Target, a bacterial GNAT-family N-acetyltransferase: MKQYRIDELRPKDHEEIKAYFEERFGSSQMEGVYWIPLDPDLLDEVQAAHAECQPFYFAVVLQPTTISFEFLIRTRNRVRCDCIRYANDAQRDSIIHFADSIFETLKILT
Starting binder, a nanobody of 114 residues: QVQLVESGGGLVQAEGSLRLSCLVSGDISSIYLMGWYRQAPGKQREFVARIGSSGSTKYADSVRGRFTISKDNSKKTLYLQMGSLQPEDTAVYYCRLYNVFGYWGQGTQVTVSS

Enzymes of this family typically transfer an acetyl group from acetyl-coenzyme A to an amine. Residues were numbered sequentially along each chain. No binding was measured for this chapter; every structure and every outcome was computed.

The site on the target combined three surfaces. One was an acidic loop with Asp39 and Asp41, next to Leu42. The second was a helical face carrying Asp93, Ile96, His97 and, further along, Glu104. The third was a greasy patch made by Phe25, Ile36, Phe58 and Phe98. In the starting model, the binder's CDR1 (Ile28, Ser29, Ser30, Tyr32, Leu33) lay mostly along the helical face, and Ser53 of CDR2 hydrogen-bonded to Asp93. CDR3 spanned the rest: Arg96 met the acidic loop, Tyr98 lay against Leu42, and Val100 and Phe101 filled the greasy patch. Each variant below was built from the best design so far, and replaced it only if predicted to bind more strongly.

## Arg96Lys with Leu97Val

The variant carrying Arg96Lys and Leu97Val was evaluated, and this binder was predicted to bind far more weakly than the starting design, which was kept. In CDR3, Arg96 had formed salt bridges with target Asp39 and Asp41, and Leu97 had packed against His97. The variant gave no reliable placement on the target. Lysine keeps the positive charge and valine is merely smaller than leucine, so the contacts did not show which mutation was responsible.

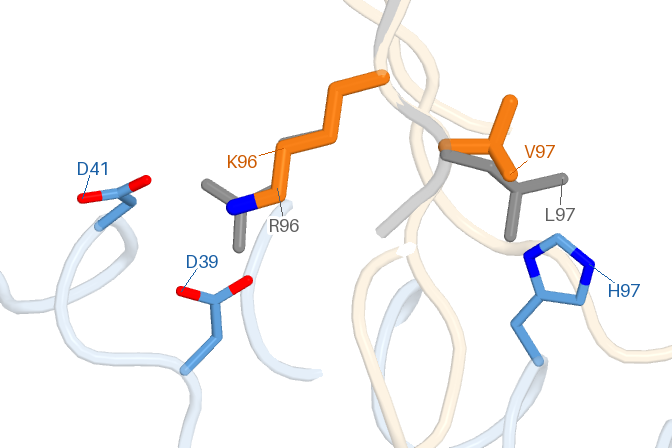
Arg96Lys and Leu97Val near target Asp39, Asp41 and His97, laid onto the earlier pose, with old side chains gray, new ones orange and target residues blue. Throughout, dashed lines are the polar contacts of just the one model drawn; some don't hold up in repeat predictions, and the text doesn't count them.

## Val100Ile

Val100Ile was annotated as affinity-reducing, a plain predicted loss, and was not carried forward. Val100, in CDR3, had packed against Ile36, Phe58 and Phe98 of the target, while its backbone hydrogen-bonded to Ser94. Ile100 still touched Ile36 and Phe98 and gained Phe25, but lost Phe58 and the backbone bond. The extra bulk of isoleucine was probably poorly accommodated in this patch.

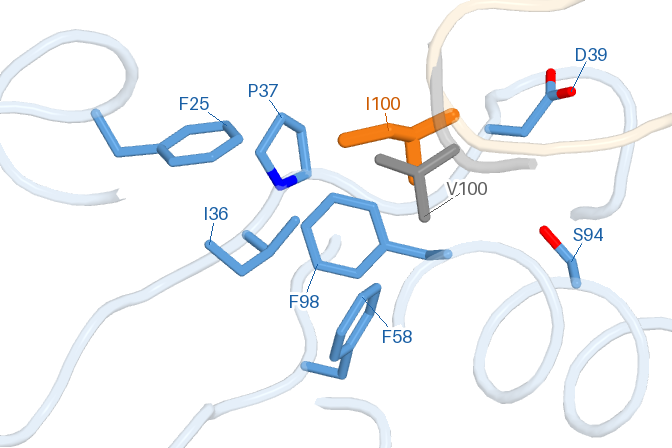
Val100Ile beside target Phe25, Ile36, Pro37, Asp39, Phe58, Ser94 and Phe98.

## Val100Lys

In simulations of the complex with the target, the Val100Lys variant was predicted to bind far less favorably than the best design so far, which still had Val100. The modelled complex no longer had a dependable arrangement, so no new contacts could be read. The likely reason is that a charged lysine is poorly suited to the greasy surroundings of Ile36, Phe58 and Phe98.

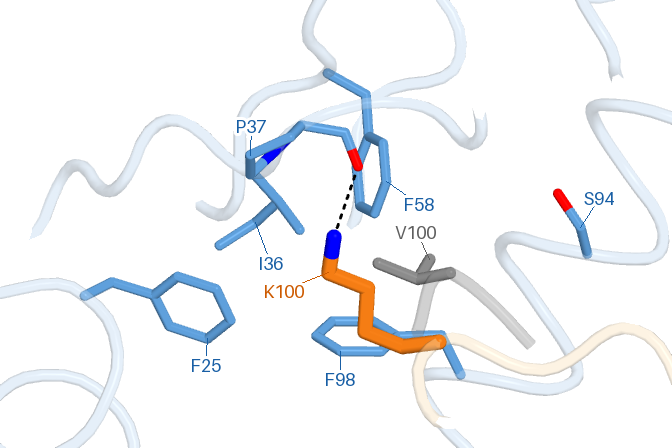
Val100Lys beside target Phe25, Ile36, Pro37, Phe58, Ser94 and Phe98.

## Tyr98Ser

The Tyr98Ser variant was evaluated and predicted to bind far more weakly than the best design so far, so Tyr98 was retained. This CDR3 tyrosine had packed on target Leu42, and its backbone had hydrogen-bonded to His97. With serine, the model found no trustworthy pose. Serine lacks the broad aromatic ring, and losing that surface against Leu42 probably contributed.

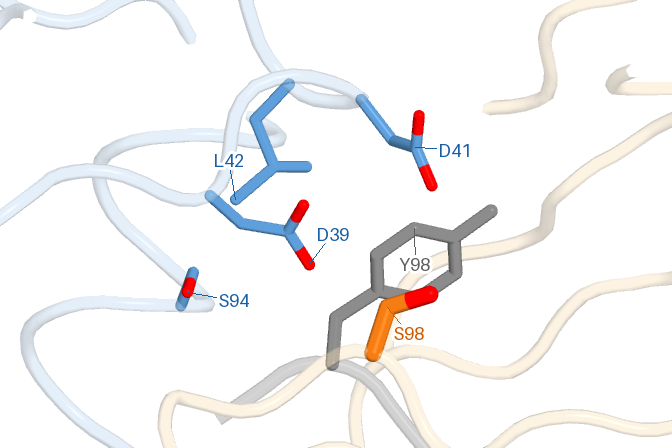
Tyr98Ser beside target Asp39, Asp41, Leu42 and Ser94.

## Tyr32Arg with Arg96Lys

The annotation for Tyr32Arg together with Arg96Lys was affinity-enhancing: a plain predicted gain, which made this variant the best design so far. In CDR1, Tyr32 had packed on target Asp93, Ile96, His97 and Asp100, with a hydrogen bond to Asp100. Arg32 kept the first three neighbors, formed a salt bridge with Asp93 and added a backbone hydrogen bond to His97. Lys96 preserved both salt bridges, to Asp39 and Asp41. The new charge pairing at Asp93 may explain the gain, though the two mutations were not separated.

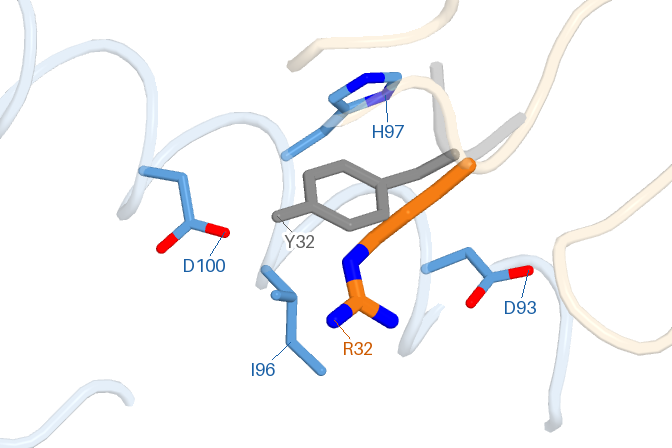
Tyr32Arg beside target Asp93, Ile96, His97 and Asp100.

## Ser30Ile

In simulations of the complex with the target, the Ser30Ile variant was predicted to bind about as favorably as the best design so far, and Ser30 was kept. The CDR1 residue made a backbone hydrogen bond to target His97 both before and after. Nearby, Arg32 exchanged its salt bridge with Asp93 for one with Asp100. One acidic partner replaced another, which may be why little changed overall.

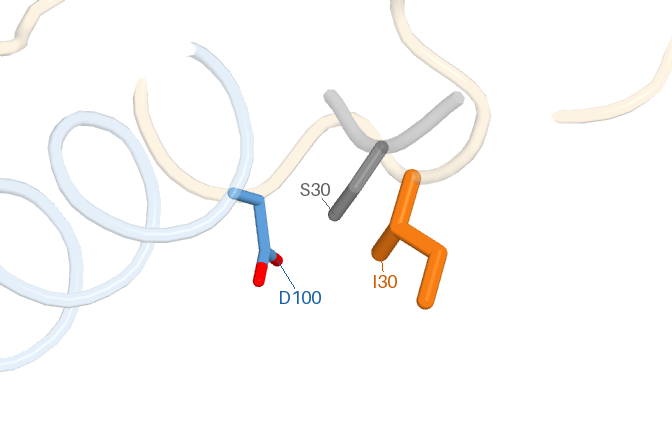
Ser30Ile near target Asp100.

## Lys96Gly with Phe101Ala

Lys96Gly and Phe101Ala were evaluated together, and this binder was predicted to bind far more weakly than the best design so far; neither mutation was kept. Lys96 had held Asp39 and Asp41 through salt bridges, while Phe101 had packed on target Phe25 and Phe98. The variant had no reliable pose. One mutation removed a charge and the other an aromatic ring, and their separate costs remained unknown.

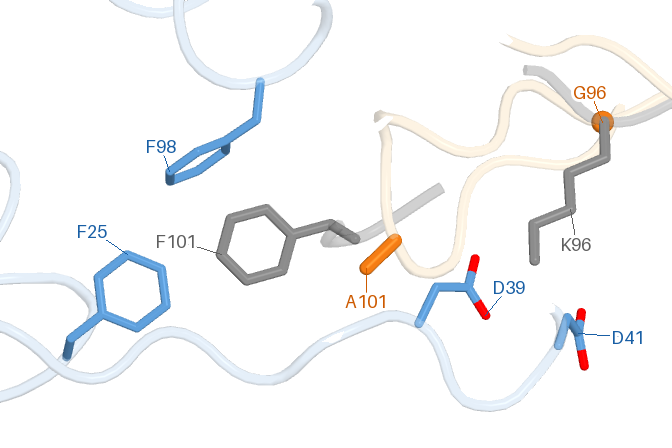
Lys96Gly and Phe101Ala near target Phe25, Asp39, Asp41 and Phe98, laid onto the earlier pose.

## Tyr98Met

Tyr98Met was annotated as strongly affinity-reducing in the predictions, and tyrosine stayed in place. Tyr98 had again offered packing on target Leu42 and a backbone bond to His97; with methionine, the placement became unreliable. Methionine is greasy but not aromatic, which suggests that hydrophobic character alone was not enough here.

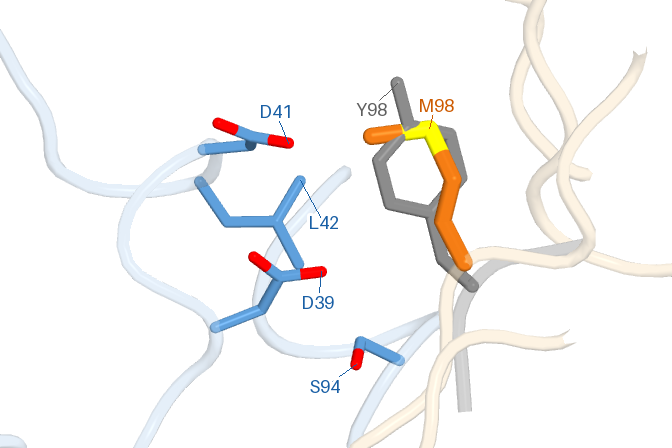
Tyr98Met beside target Asp39, Asp41, Leu42 and Ser94.

## Ile28Val

In simulations of the complex with the target, the Ile28Val variant was predicted to bind about as favorably as the best design so far, and Ile28 was retained. At this edge of CDR1, isoleucine had made only slight contact with target His97, whereas Val28 made a backbone hydrogen bond to Glu104. The two side chains are similar in character, which fits the small effect.

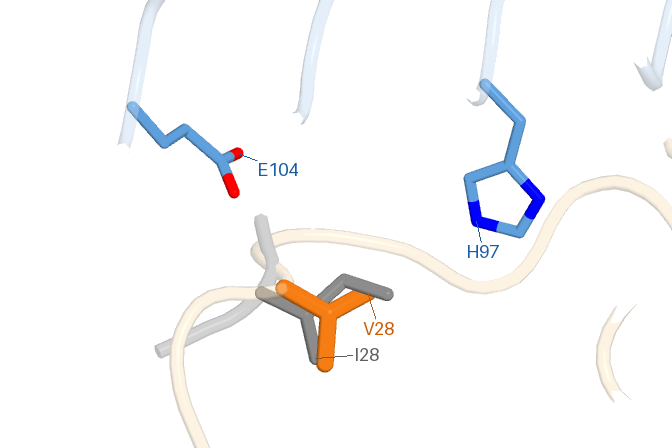
Ile28Val near target His97 and Glu104.

## Leu33Met

The Leu33Met variant was evaluated and predicted to bind far more weakly than the best design so far, so it was set aside. Leu33, in CDR1, had packed on target Leu42 and Ala90. With methionine, the model no longer placed the binder with confidence. Both side chains are hydrophobic, and the contacts did not explain so large a loss.

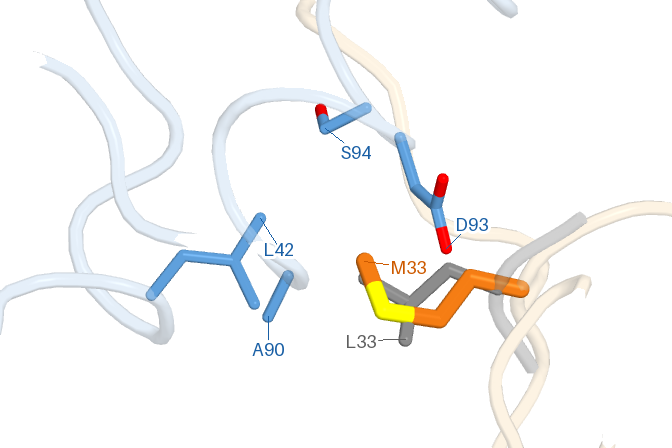
Leu33Met beside target Leu42, Ala90, Asp93 and Ser94.

## Asn99Ser

The annotation for Asn99Ser was affinity-enhancing, a plain predicted gain, and the variant became the best design so far. Asn99, in CDR3, had packed on target His97 and hydrogen-bonded to target Ser101. Ser99 made only light contact with Asp39, Ser94, His97 and Phe98, while neighboring Val100 now also packed on Phe25. The smaller serine may have let the loop settle better into the greasy patch, although position 99 itself lost contacts.

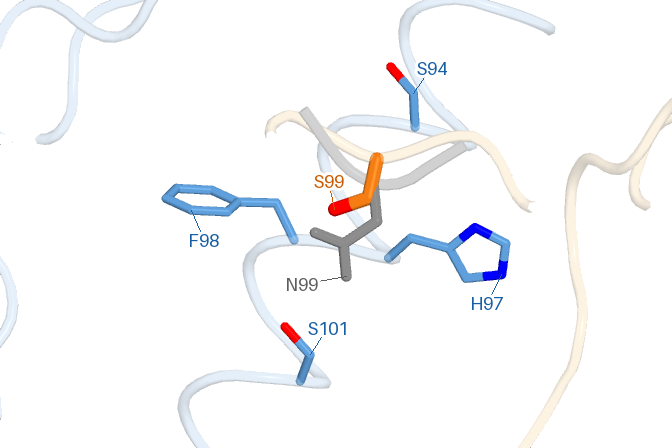
Asn99Ser near target Ser94, His97, Phe98 and Ser101.

## Leu33Phe with Tyr98Pro

In simulations of the complex with the target, the variant with Leu33Phe and Tyr98Pro was predicted to bind far less favorably than the best design so far, and was dropped. Leu33 had packed on target Leu42, Ala90 and Asp93; Tyr98 had covered Leu42 and made its backbone bond to His97. No dependable pose remained. Proline removed the aromatic ring at 98, but the pair could not be untangled.

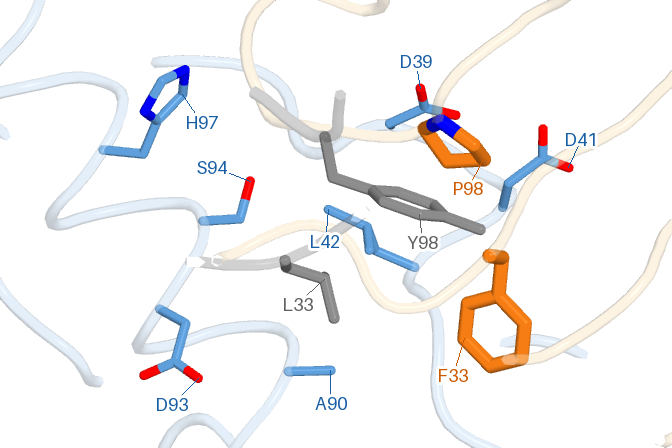
Leu33Phe and Tyr98Pro near target Asp39, Asp41, Leu42, Ala90, Asp93, Ser94 and His97.

## Lys96Val with Val100Pro

Lys96Val and Val100Pro were evaluated together, and this binder was predicted to bind far more weakly than the best design so far, which was left unchanged. Lys96 had bridged to Asp39 and Asp41, and Val100 had packed on target Phe25, Ile36, Phe58 and Phe98. The variant's placement was unreliable. Valine cannot replace lysine's charge beside two aspartates, a probable part of the loss, but proline's share was not isolated.

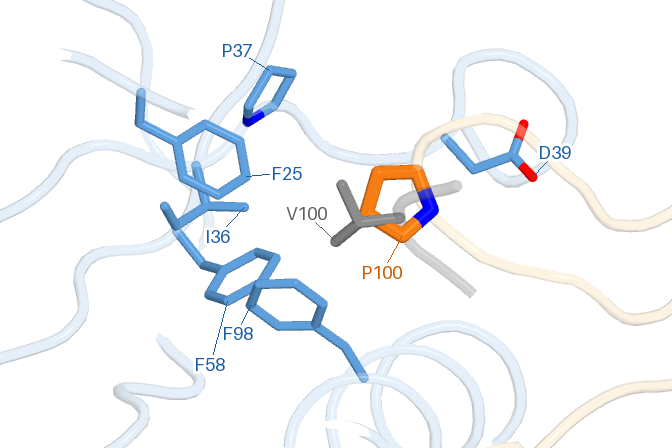
Val100Pro near target Phe25, Ile36, Pro37, Asp39, Phe58 and Phe98, laid onto the earlier pose.

## Arg32Gln

Arg32Gln was annotated as strongly affinity-reducing in the predictions, and Arg32 was kept. Gln32 still packed on target Asp93, Ile96 and His97 and retained the backbone bond to His97, but the salt bridge with Asp93 was gone. Hydrogen bonds from Ile28 and Ser29 to Glu104 disappeared as well. Glutamine is polar but uncharged, so the loss of charge pairing is the likeliest reason.

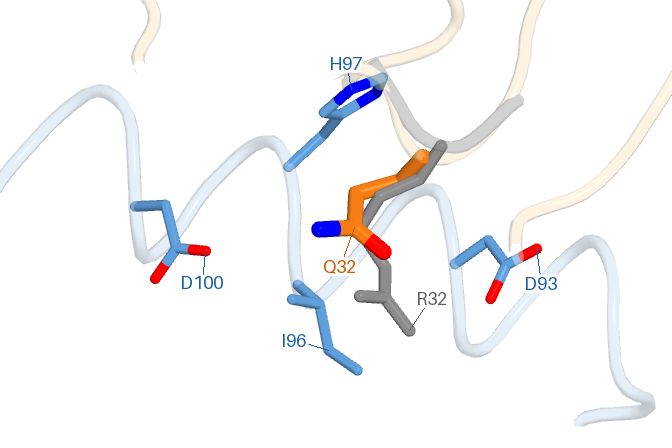
Arg32Gln beside target Asp93, Ile96, His97 and Asp100.

## Gly52Asp with Tyr98Ile

In simulations of the complex with the target, the variant with Gly52Asp and Tyr98Ile was predicted to bind far less favorably than the best design so far, and was rejected. Gly52, in CDR2, had only grazed target Asp93, and Asp52 made no steady contact. Ile98 packed on Asp41 and Leu42 but lost the backbone bond to His97. The binder shifted, Ile28 and Ser29 lost their bonds to Glu104, and binder Asp27 came close to that same acidic residue. This like-charge approach was probably unfavorable, but the two mutations could not be judged apart.

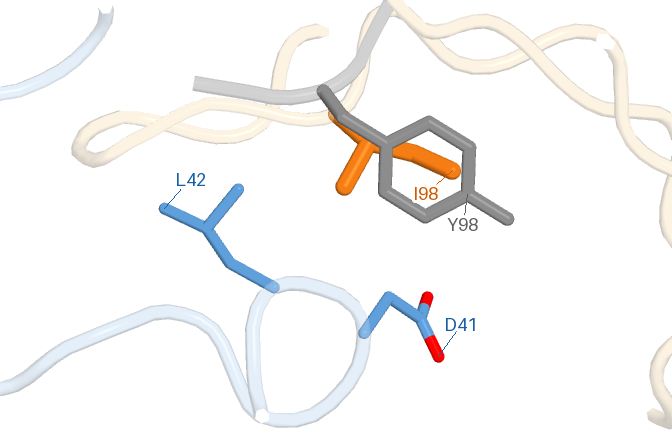
Tyr98Ile beside target Asp41 and Leu42, with the old binder laid onto the new pose.

## Leu33Met with Leu97Thr

The variant with Leu33Met and Leu97Thr was evaluated and predicted to bind far more weakly than the best design so far, so both leucines stayed. Met33 kept the contacts with target Leu42, Ala90 and Asp93 and added Ser94. Thr97 lost the packing on His97 and only brushed Asp39. Arg32 gained a salt bridge with Asp100 but lost its packing on Asp93 and Ile96 and its backbone bond to His97. The more polar, smaller threonine probably suited His97 less well than leucine, though the loss belonged to the pair.

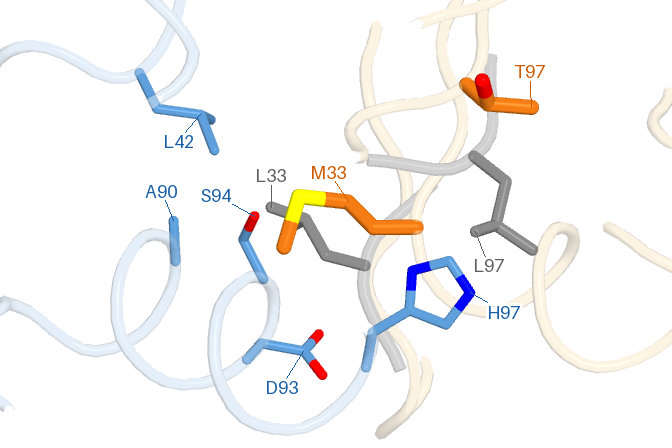
Leu33Met and Leu97Thr near target Leu42, Ala90, Asp93, Ser94 and His97.

## Arg32Gln with Lys96Tyr

The annotation for Arg32Gln with Lys96Tyr was strongly affinity-reducing, again as a prediction, and neither mutation was adopted. Arg32 had paired with target Asp93, and Lys96 with Asp39 and Asp41. The model offered no reliable pose. Both positive charges facing acidic residues had been removed, which plausibly weakened the complex, without showing how much each mattered.

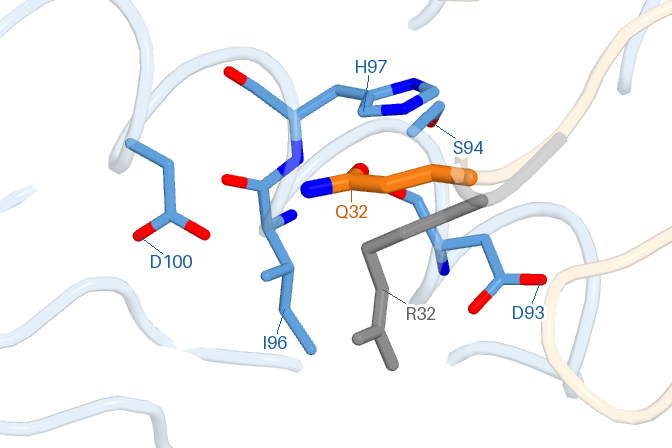
Arg32Gln near target Asp93, Ser94, Ile96, His97 and Asp100, laid onto the earlier pose.

## Tyr98Ser, with Arg32, Lys96 and Ser99 in place

In simulations of the complex with the target, the Tyr98Ser variant was predicted to bind far less favorably than the best design so far, so Tyr98 remained. The same mutation had been tried in the starting design; here it was made alongside Arg32, Lys96 and Ser99. The packing on Leu42 and the backbone bond to His97 could no longer be modelled with confidence. The missing aromatic surface is again the simplest explanation.

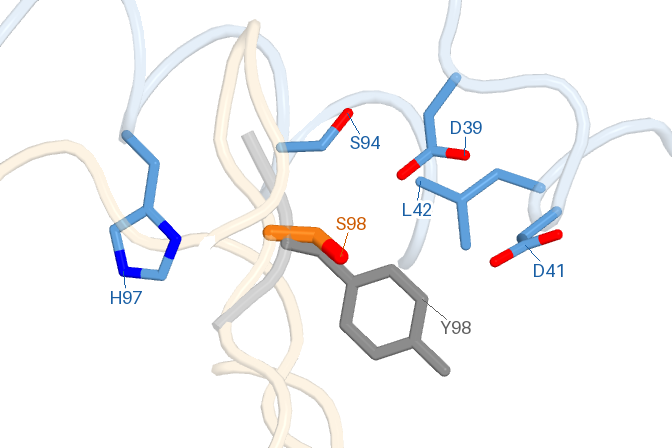
Tyr98Ser near target Asp39, Asp41, Leu42, Ser94 and His97, laid onto the earlier pose.

## The overall best design

The overall best design was the starting nanobody with Tyr32Arg, Arg96Lys and Asn99Ser, predicted to bind far more strongly than the start.

Final binder: QVQLVESGGGLVQAEGSLRLSCLVSGDISSIRLMGWYRQAPGKQREFVARIGSSGSTKYADSVRGRFTISKDNSKKTLYLQMGSLQPEDTAVYYCKLYSVFGYWGQGTQVTVSS

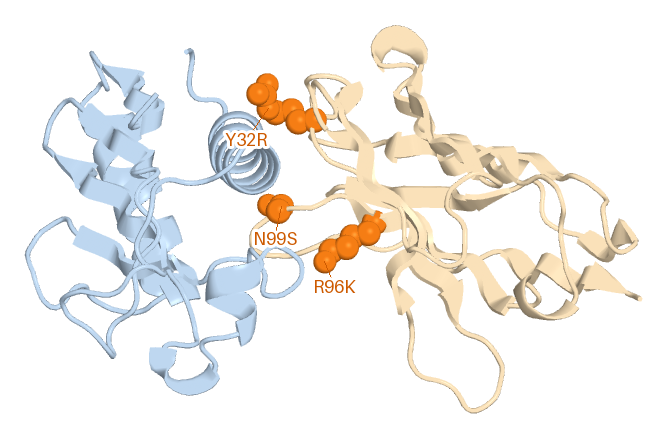
The whole final complex, with the target pale blue, the binder pale orange and the side chains that differ from the start shown as orange spheres.

## What this target wanted from a binder

The predictions favored positive charge at two places. At position 32, arginine paired with Asp93, and the uncharged glutamine was costly even alone. At position 96, arginine or lysine could bridge Asp39 and Asp41; glycine, valine and tyrosine appeared only in losing pairs, so their individual costs are uncertain.

CDR3 also needed well-matched hydrophobic residues. Tyrosine was favored at 98 over serine, methionine, isoleucine and proline, the last two tested only in combination. Valine was favored at 100: isoleucine was worse and lysine far worse. Phe101 packed on Arg24, Phe25 and Phe98 in the final model, but its replacement by alanine was never tested alone. At 97, leucine packed on His97, and valine and threonine were tried only within losing pairs.

Leucine was favored at 33, since methionine alone was predicted to be far worse, for reasons the contacts left open. A small serine was favored over asparagine at 99. Positions 28 and 30 tolerated the single changes tried, while backbone hydrogen bonds from Ile28 and Ser29 to Glu104 and the bonds from Ser53 to Asp93 completed the final interface. The predictions advise against removing positive charge facing the aspartates, placing charge in the greasy patch, or giving up the aromatic ring at 98.